Engineer: The target is a bacterial phosphoglycolate phosphatase, and the binder is a 75-residue minibinder.

The target sequence is MIKAVLFDFGGVIAEEGFREGLEAIARKNNLDATTFFFQVVDLINSTGYLTGKCGEQDFWESIRVATRVVGSDVNLRVEILSRFTIRLNMLKIVELIKSKGLTTGILSDQTNWLDEINNSHQFYQYFDYIFNSFKLGKSKSNPSLFTDVCEYLNLIPEEILFIDDNSYHILRANNVGYNTIYFTGYEDFISKLEAFLPLKESTG

The starting binder is MSSAERRKKILEALKEAIGEDDLTPSAPYLFKLFDDFLLENGFEGLFEDLSDEEFEEGLRLFAEFIRDAYNGALR

Structure prediction before any mutation:
């Protein structure tokens, strides 16, 4: 029996803005956008910023050393975070799930940027838990992250439904014993969600 | 297989993994990224030094790594 529903943030709860934000920074700095994207993702991981081993200041310093990017941490962050938008239809589904007595949460690979996006868009209130790789010290690339989440929730994996738009995250969660929906769009998601949770109102 | 052929294969694999049709070859960084990947994953040389069989296996694993870690970054 499903007792908790966990959602990825970017590409599920939100239109992700990371790639578009990096393209904008690259263009403003006359950099090759694809190379810059790979450099940024490499440095988020290699500095340990994704898992909280360093802070945002150290991360941006590593970017400025490795590339010719100019700008304050705040200005660079704004180029990325301003491009995230919240999917209101998804938040309505989260509310519906919560009204049925289920625990709701975010399970995301993010940094302190998730808090910054929430400061602007106020979506945390829809969720009982926010699981962020930056705070947990592990990302969804590590299968034991999914075991740790079970311990935090005091649930067995089979009681959890996890929604993510990355098939490798889905595979890892499945291998631990989670129920999963690979997210490809709202309509497909709703169709698959009904197999786990009746969404239709019976008798008015 | 020539060094040029290997470089072309690397760029095509990256293009496919990230879903970009316009992969610009600012290529020394991307080739370094693949070489770093090979060494971290137990290959006994850089991409130009490997046998054709080892190169193809390394490239297949690299494409998976890119799809997993880079294409889905910050989700």
């Amino acid at each position: 029996m499903i007792k908790a529903v966990l959602f990825d943030f970017g590409g599920v709860i939100a239109e992700e803005g990371f790639r578009e934000g990096l393209e904008a920074i690259a263009r403003k700095n006359n950099l090759d956008a694809t190379t810059f994207f790979f450099q940024v993702v490499d440095l988020i991981n290699s500095t340990g910023y994704l898992t909280g081993k360093c802070g945002e200041q150290d991360f941006w310093e590593s970017i400025r050393v490795a590339t010719r990017v100019v700008g304050s941490d705040v200005n660079l962050r704004v180029e990325i975070l301003s491009r995230f938008t919240i999917r209101l239809n998804m938040l309505k589904i989260v509310e519906l799930i919560k009204s049925k007595g289920l625990t709701t949460g975010i399970l995301s690979d993010q940094t302190n940027w998730l808090d910054e996006i929430n400061n602007s868009h106020q979506f945390y209130q829809y969720f009982d838990y926010i699981f962020n790789s930056f705070k947990l010290g592990k990302s969804k690339s590590n299968p034991s992250l999914f075991t740790d989440v079970c311990e935090y929730l005091n649930l067995i994996p089979e009681e959890i439904l996890f929604i993510d738009d990355n098939s490798y995250h889905i595979l890892r969660a499945n291998n631990v014993g989670y129920n999963t929906i690979y997210f490809t769009g709202y309509e497909d998601f709703i169709s698959k969600l009904e197999a786990f949770l009746p969404l239709k109102e019976s008798t008015g | 297989m020539s060094s040029a052929e290997r470089r072309k294969k690397i760029l095509e694999a990256l293009k496919e993994a990230i879903g970009e049709d316009d992969l610009t070859p600012s290529a020394p960084y991307l080739f370094k990224l693949f070489d770093d990947f090979l060494l971290e994953n137990g290959f006994e040389g850089l991409f130009e030094d490997l046998s054709d069989e080892e190169f193809e296996e390394g490239l297949r694993l690299f494409a998976e790594f890119i799809r997993d870690a880079y294409n889905g970054a910050l989700r």

Where do they meet?

Analyst: The site includes a helical stretch of the target where Phe37, Phe38 and Val41 form a hydrophobic patch, with Thr34, Thr35, Asp42 and Arg19 nearby. The binder's tail reaches toward the target loops carrying Gly10, Asp109 and Asp165. All structures and outcomes here come from a prediction model rather than measurement, so real binding may differ.

Engineer: Call the best design so far the template. What does p.Glu20Ile do to it?

Analyst: Binder Glu20 sits in a loop, forming a salt bridge with target Arg19 but lying near the like-charged Glu23. Computed binding goes up, and this variant becomes the template. Ile20 rests against target Thr34. Nonpolar contact and relief from repulsion probably outweigh the losses, which include the salt bridge and a hydrogen bond from binder Tyr29 to target Asp42.

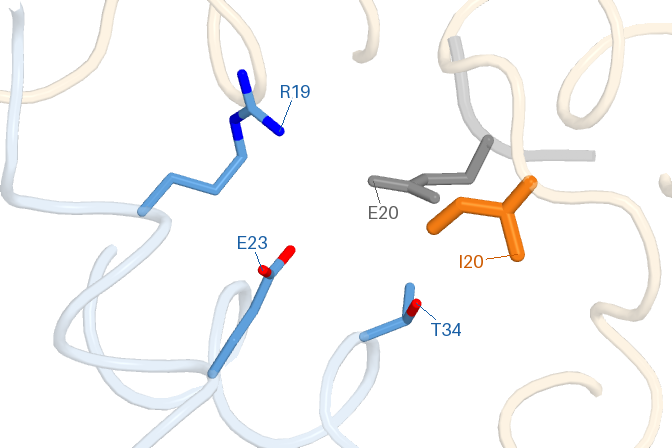
The p.Glu20Ile mutation, with the old side chain gray, the new one orange, and target Arg19, Glu23 and Thr34 blue. The close-ups each come from a single predicted structure, whose polar contacts are dashed; the discussion ignores those that don't recur across predictions.

Engineer: What about p.Ser26Asn, in the binder's second helix?

Analyst: Ser26 lies against target Thr34 and Thr35. The variant is expected to be a much weaker binder, so serine stays. Asn26 keeps the Thr34 contact and hydrogen-bonds to Thr35, but the binder shifts, and its Tyr70 loses target Phe38. The larger side chain may not fit without displacing the helix.

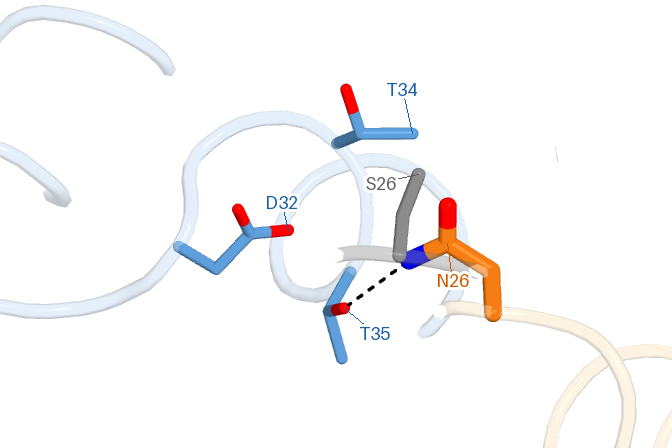
The p.Ser26Asn mutation beside target Asp32, Thr34 and Thr35.

Engineer: And p.Tyr29Phe, a turn further along?

Analyst: Tyr29 touches target Thr35, Phe38 and Gln39. Computed binding goes down, and the template is unchanged. Phe29 retains Phe38 and Gln39 but loses Thr35, suggesting that the hydroxyl suits the polar rim of the patch.

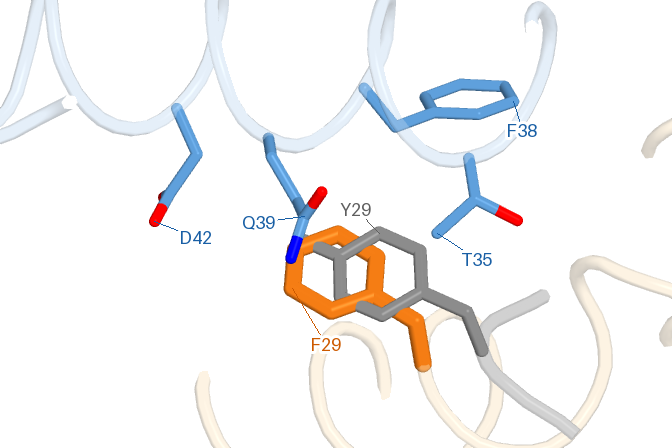
The p.Tyr29Phe mutation with target Thr35, Phe38, Gln39 and Asp42.

Engineer: How does the charge reversal p.Glu64Arg fare?

Analyst: Glu64, in the binder's third helix, only grazes target Tyr168. Predicted binding is about the same, so the mutation is not carried forward. Arg64 makes fuller contact with that ring, but this apparently adds little.

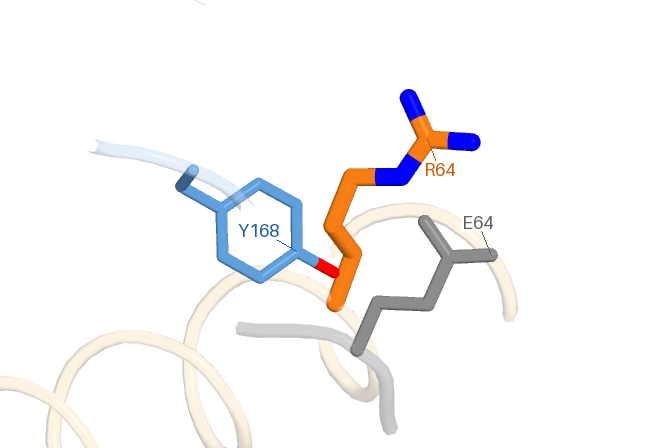
The p.Glu64Arg mutation next to target Tyr168.

Engineer: What happens with p.Tyr70Trp, in the same helix?

Analyst: In the template, Tyr70 sits against target Arg19, Phe37 and Phe38. The variant is predicted to bind more tightly and takes over as the template. Trp70 keeps those partners, and its backbone gains a hydrogen bond to Arg19. The broader indole ring plausibly covers the phenylalanines more fully.

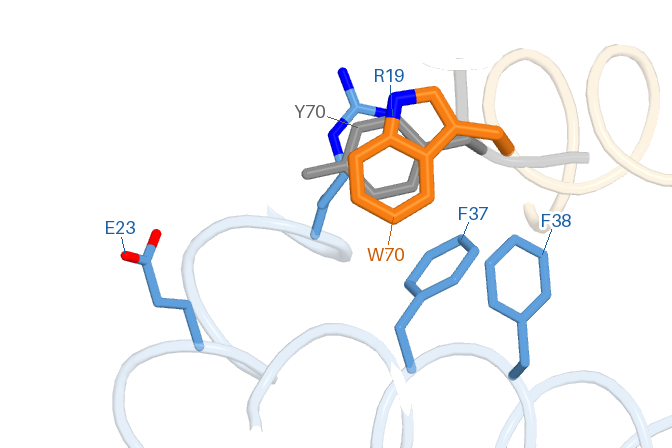
The p.Tyr70Trp mutation among target Arg19, Glu23, Phe37 and Phe38.

Engineer: And p.Ala69Phe, right next door?

Analyst: Ala69 makes only glancing contact with target Phe37, Phe38 and Val41. Computed binding goes down sharply, so the template keeps alanine. Phe69 reaches target Val41, Asn45 and Leu50, but in the binder's tail, Ala73 loses target Phe18 and Arg75 loses backbone hydrogen bonds to target Asp109 and Lys140. The bulky ring may lever the tail out of place.

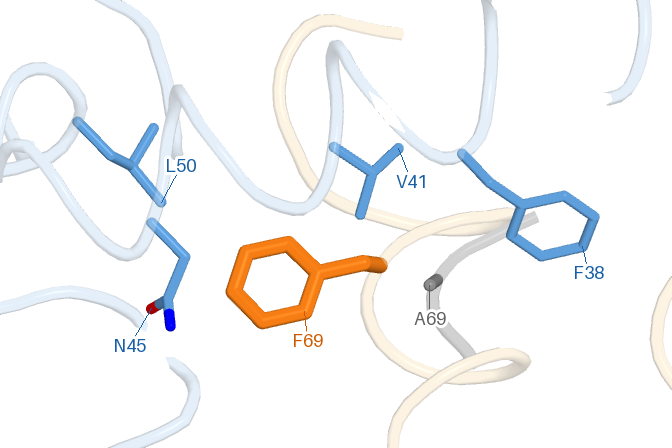
The p.Ala69Phe mutation with target Phe38, Val41, Asn45 and Leu50.

Engineer: What does p.Ile66Arg do?

Analyst: Ile66, also in the third helix, leans on target Phe38. This variant is predicted to bind far more weakly and is set aside. Arg66 still touches Phe38 and adds a salt bridge to target Asp42, while binder Arg75 loses its packing against target Asp165. Putting a charge on the hydrophobic patch likely costs more than the salt bridge returns.

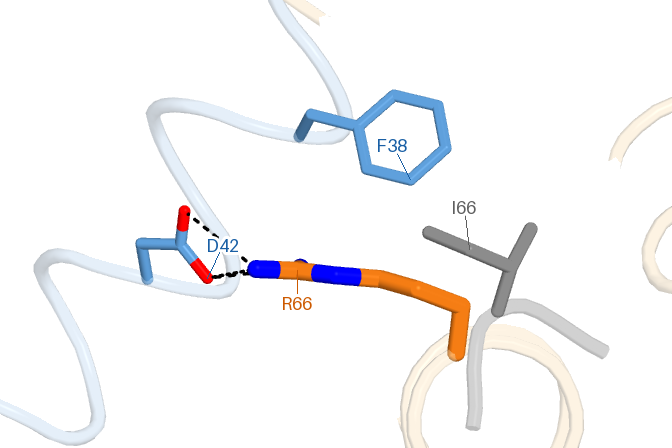
The p.Ile66Arg mutation near target Phe38 and Asp42.

Engineer: And its neighbour, with p.Arg67Val?

Analyst: Arg67 just brushes target Tyr168. Computed binding is essentially unchanged, and the template stands. Val67 has no consistent contact with the target, which suggests that the arginine contributes little.

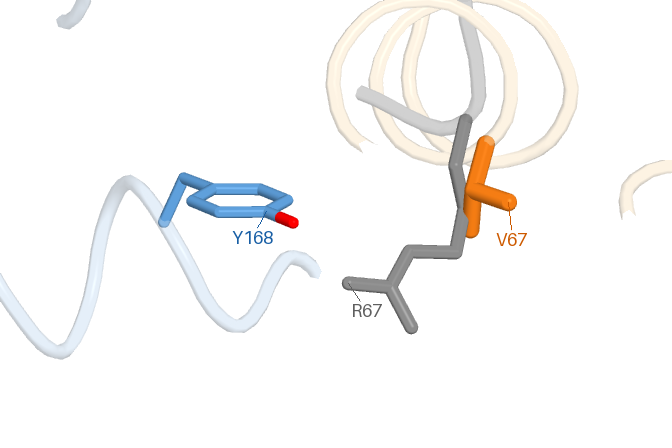
The p.Arg67Val mutation and target Tyr168.

Engineer: Back in the second helix, what about p.Pro25Tyr?

Analyst: Pro25 rests on target Asp32. The variant is expected to be a weaker binder, so proline remains. Tyr25 touches the same residue, and the contacts do not explain the difference. Proline's rigidity may help shape the start of the helix.

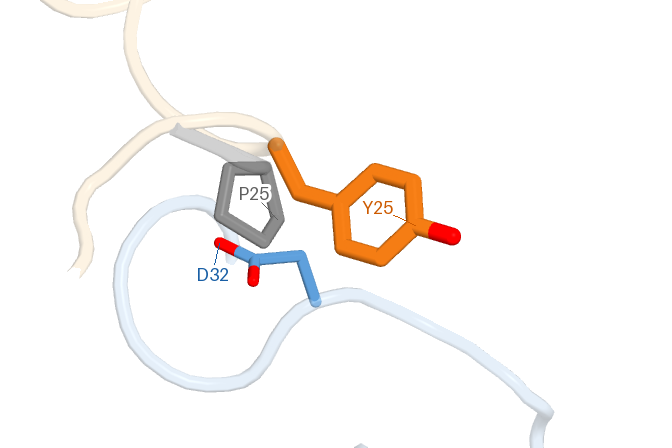
The p.Pro25Tyr mutation beside target Asp32.

Engineer: How does p.Trp70Gln compare with the template?

Analyst: Trp70 covers target Arg19, Phe37 and Phe38, with its backbone hydrogen-bonded to Arg19. Computed binding goes down steeply, and the mutation is dropped. Gln70 hydrogen-bonds to Arg19 and touches both phenylalanines, but binder Leu30 loses Phe38. A polar amide is probably a poor substitute for a broad aromatic face.

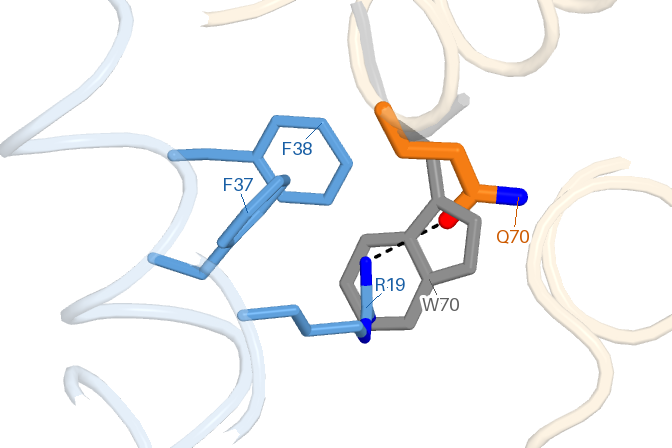
The p.Trp70Gln mutation with target Arg19, Phe37 and Phe38.

Engineer: And p.Trp70Arg?

Analyst: It replaces the same indole, lying against target Arg19 and the two phenylalanines. The result is expected to be a far weaker binder, so tryptophan stays. No reliable bound arrangement emerges, leaving the new contacts unknown. Repulsion from Arg19 and a charge on the hydrophobic patch are possible causes.

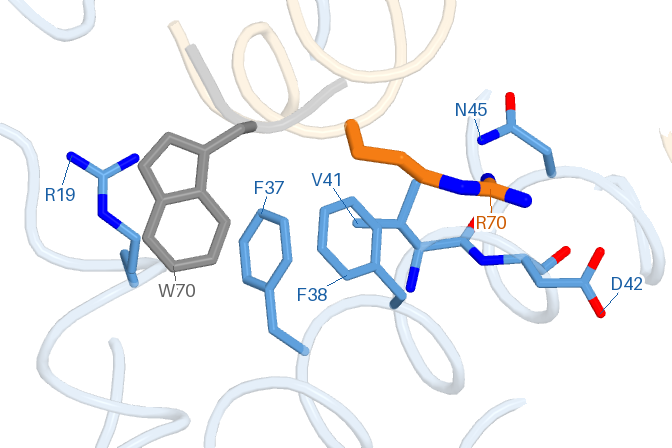
The p.Trp70Arg variant laid onto the template's pose, with target Arg19, Phe37, Phe38, Val41, Asp42 and Asn45.

Engineer: What comes of p.Ala69Thr?

Analyst: Ala69 scarcely reaches target Phe37, Phe38 and Val41. With threonine, the design is predicted to bind more tightly, and it becomes the template. Thr69 settles against Phe38 and Val41, and binder Ser26 gains a hydrogen bond to target Asp32. A small branched side chain seems to fill space that alanine leaves open and phenylalanine overfills.

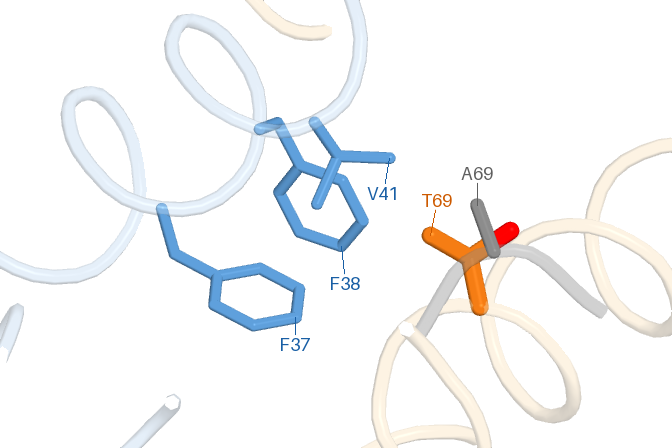
The p.Ala69Thr mutation facing target Phe37, Phe38 and Val41.

Engineer: What does p.Tyr29Phe do on this template?

Analyst: Tyr29 still contacts target Thr35, Phe38 and Gln39. The variant is again predicted to bind more weakly, and tyrosine is retained. This time Phe29 keeps all those partners, so losing Thr35 cannot explain both results. The hydroxyl appears to matter, though the contacts do not show why.

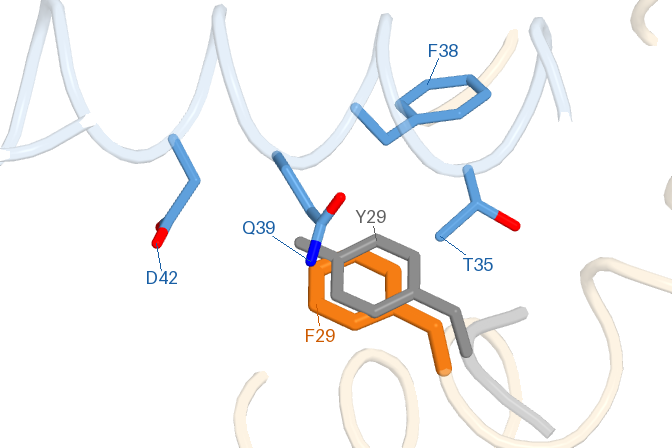
The p.Tyr29Phe mutation on the updated template, with target Thr35, Phe38, Gln39 and Asp42.

Engineer: How about p.Trp70Ala?

Analyst: Trp70 now spans target Arg19, Thr34, Phe37 and Phe38. Computed binding goes down a long way, leaving the template as it is. Ala70 touches only Phe37, and binder Thr69 loses Phe38. A methyl group presumably leaves too much of the patch uncovered for contacts gained elsewhere to compensate.

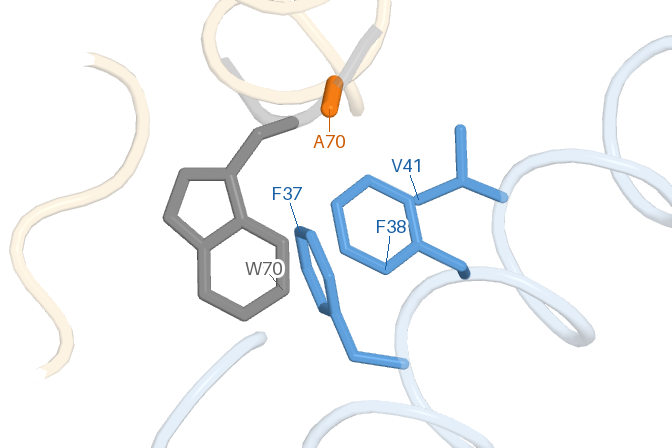
The p.Trp70Ala mutation, with the old binder laid onto the new pose beside target Phe37, Phe38 and Val41.

Engineer: And p.Trp70Tyr, now that Thr69 is alongside?

Analyst: Trp70 starts with those same contacts, including its backbone hydrogen bond to target Arg19. The variant is expected to be a weaker binder and is not kept. Tyr70 lies on target Phe38 and Val41, without that hydrogen bond, and binder Thr69 loses both of those residues. Tyrosine seems to replace the indole only in part, and here it may also compete with threonine for space.

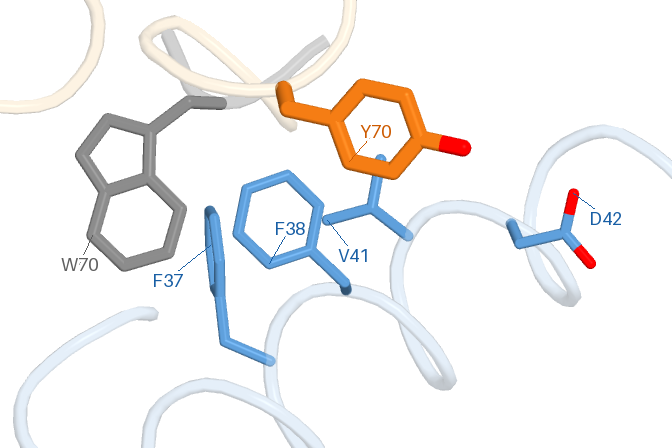
The p.Trp70Tyr mutation, with the old binder laid onto the new pose beside target Phe37, Phe38, Val41 and Asp42.

Engineer: Which design ranks highest overall?

Analyst: The one combining p.Glu20Ile, p.Ala69Thr and p.Tyr70Trp. It is predicted to bind far more tightly than the start, and its interface is modelled with confidence.

Its sequence is MSSAERRKKILEALKEAIGIDDLTPSAPYLFKLFDDFLLENGFEGLFEDLSDEEFEEGLRLFAEFIRDTWNGALR

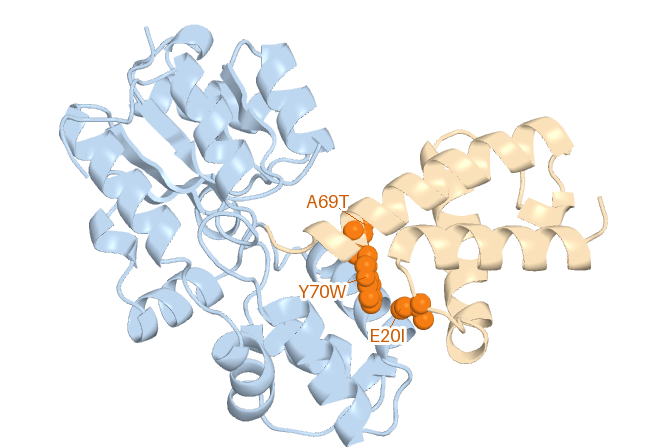
The whole final complex, with the target pale blue, the binder pale orange, and side chains that differ from the start as orange spheres.

Engineer: So what does this target want from a binder?

Analyst: The predictions favor well-fitted, uncharged cover for target Phe37, Phe38 and Val41. On the binder, that means a large aromatic at Trp70, a small branched residue at Thr69 and a hydrophobic one at Ile66, with Leu30 and Leu33 alongside. Around the rim, they favor nonpolar Ile20, rigid Pro25, small Ser26 and Tyr29 with its hydroxyl.

In the modelled tail, Leu74 nestles against target Phe18, Ile44 and Trp113, and Arg75 forms a salt bridge with target Asp165, though no variant tests either directly. Binder positions 64 and 67 seem indifferent to the mutations tried.

The predictions argue against arginine at 66 or 70, a small or polar replacement for Trp70, and too much bulk at 26 or 69, even when the mutation brings a new hydrogen bond or salt bridge.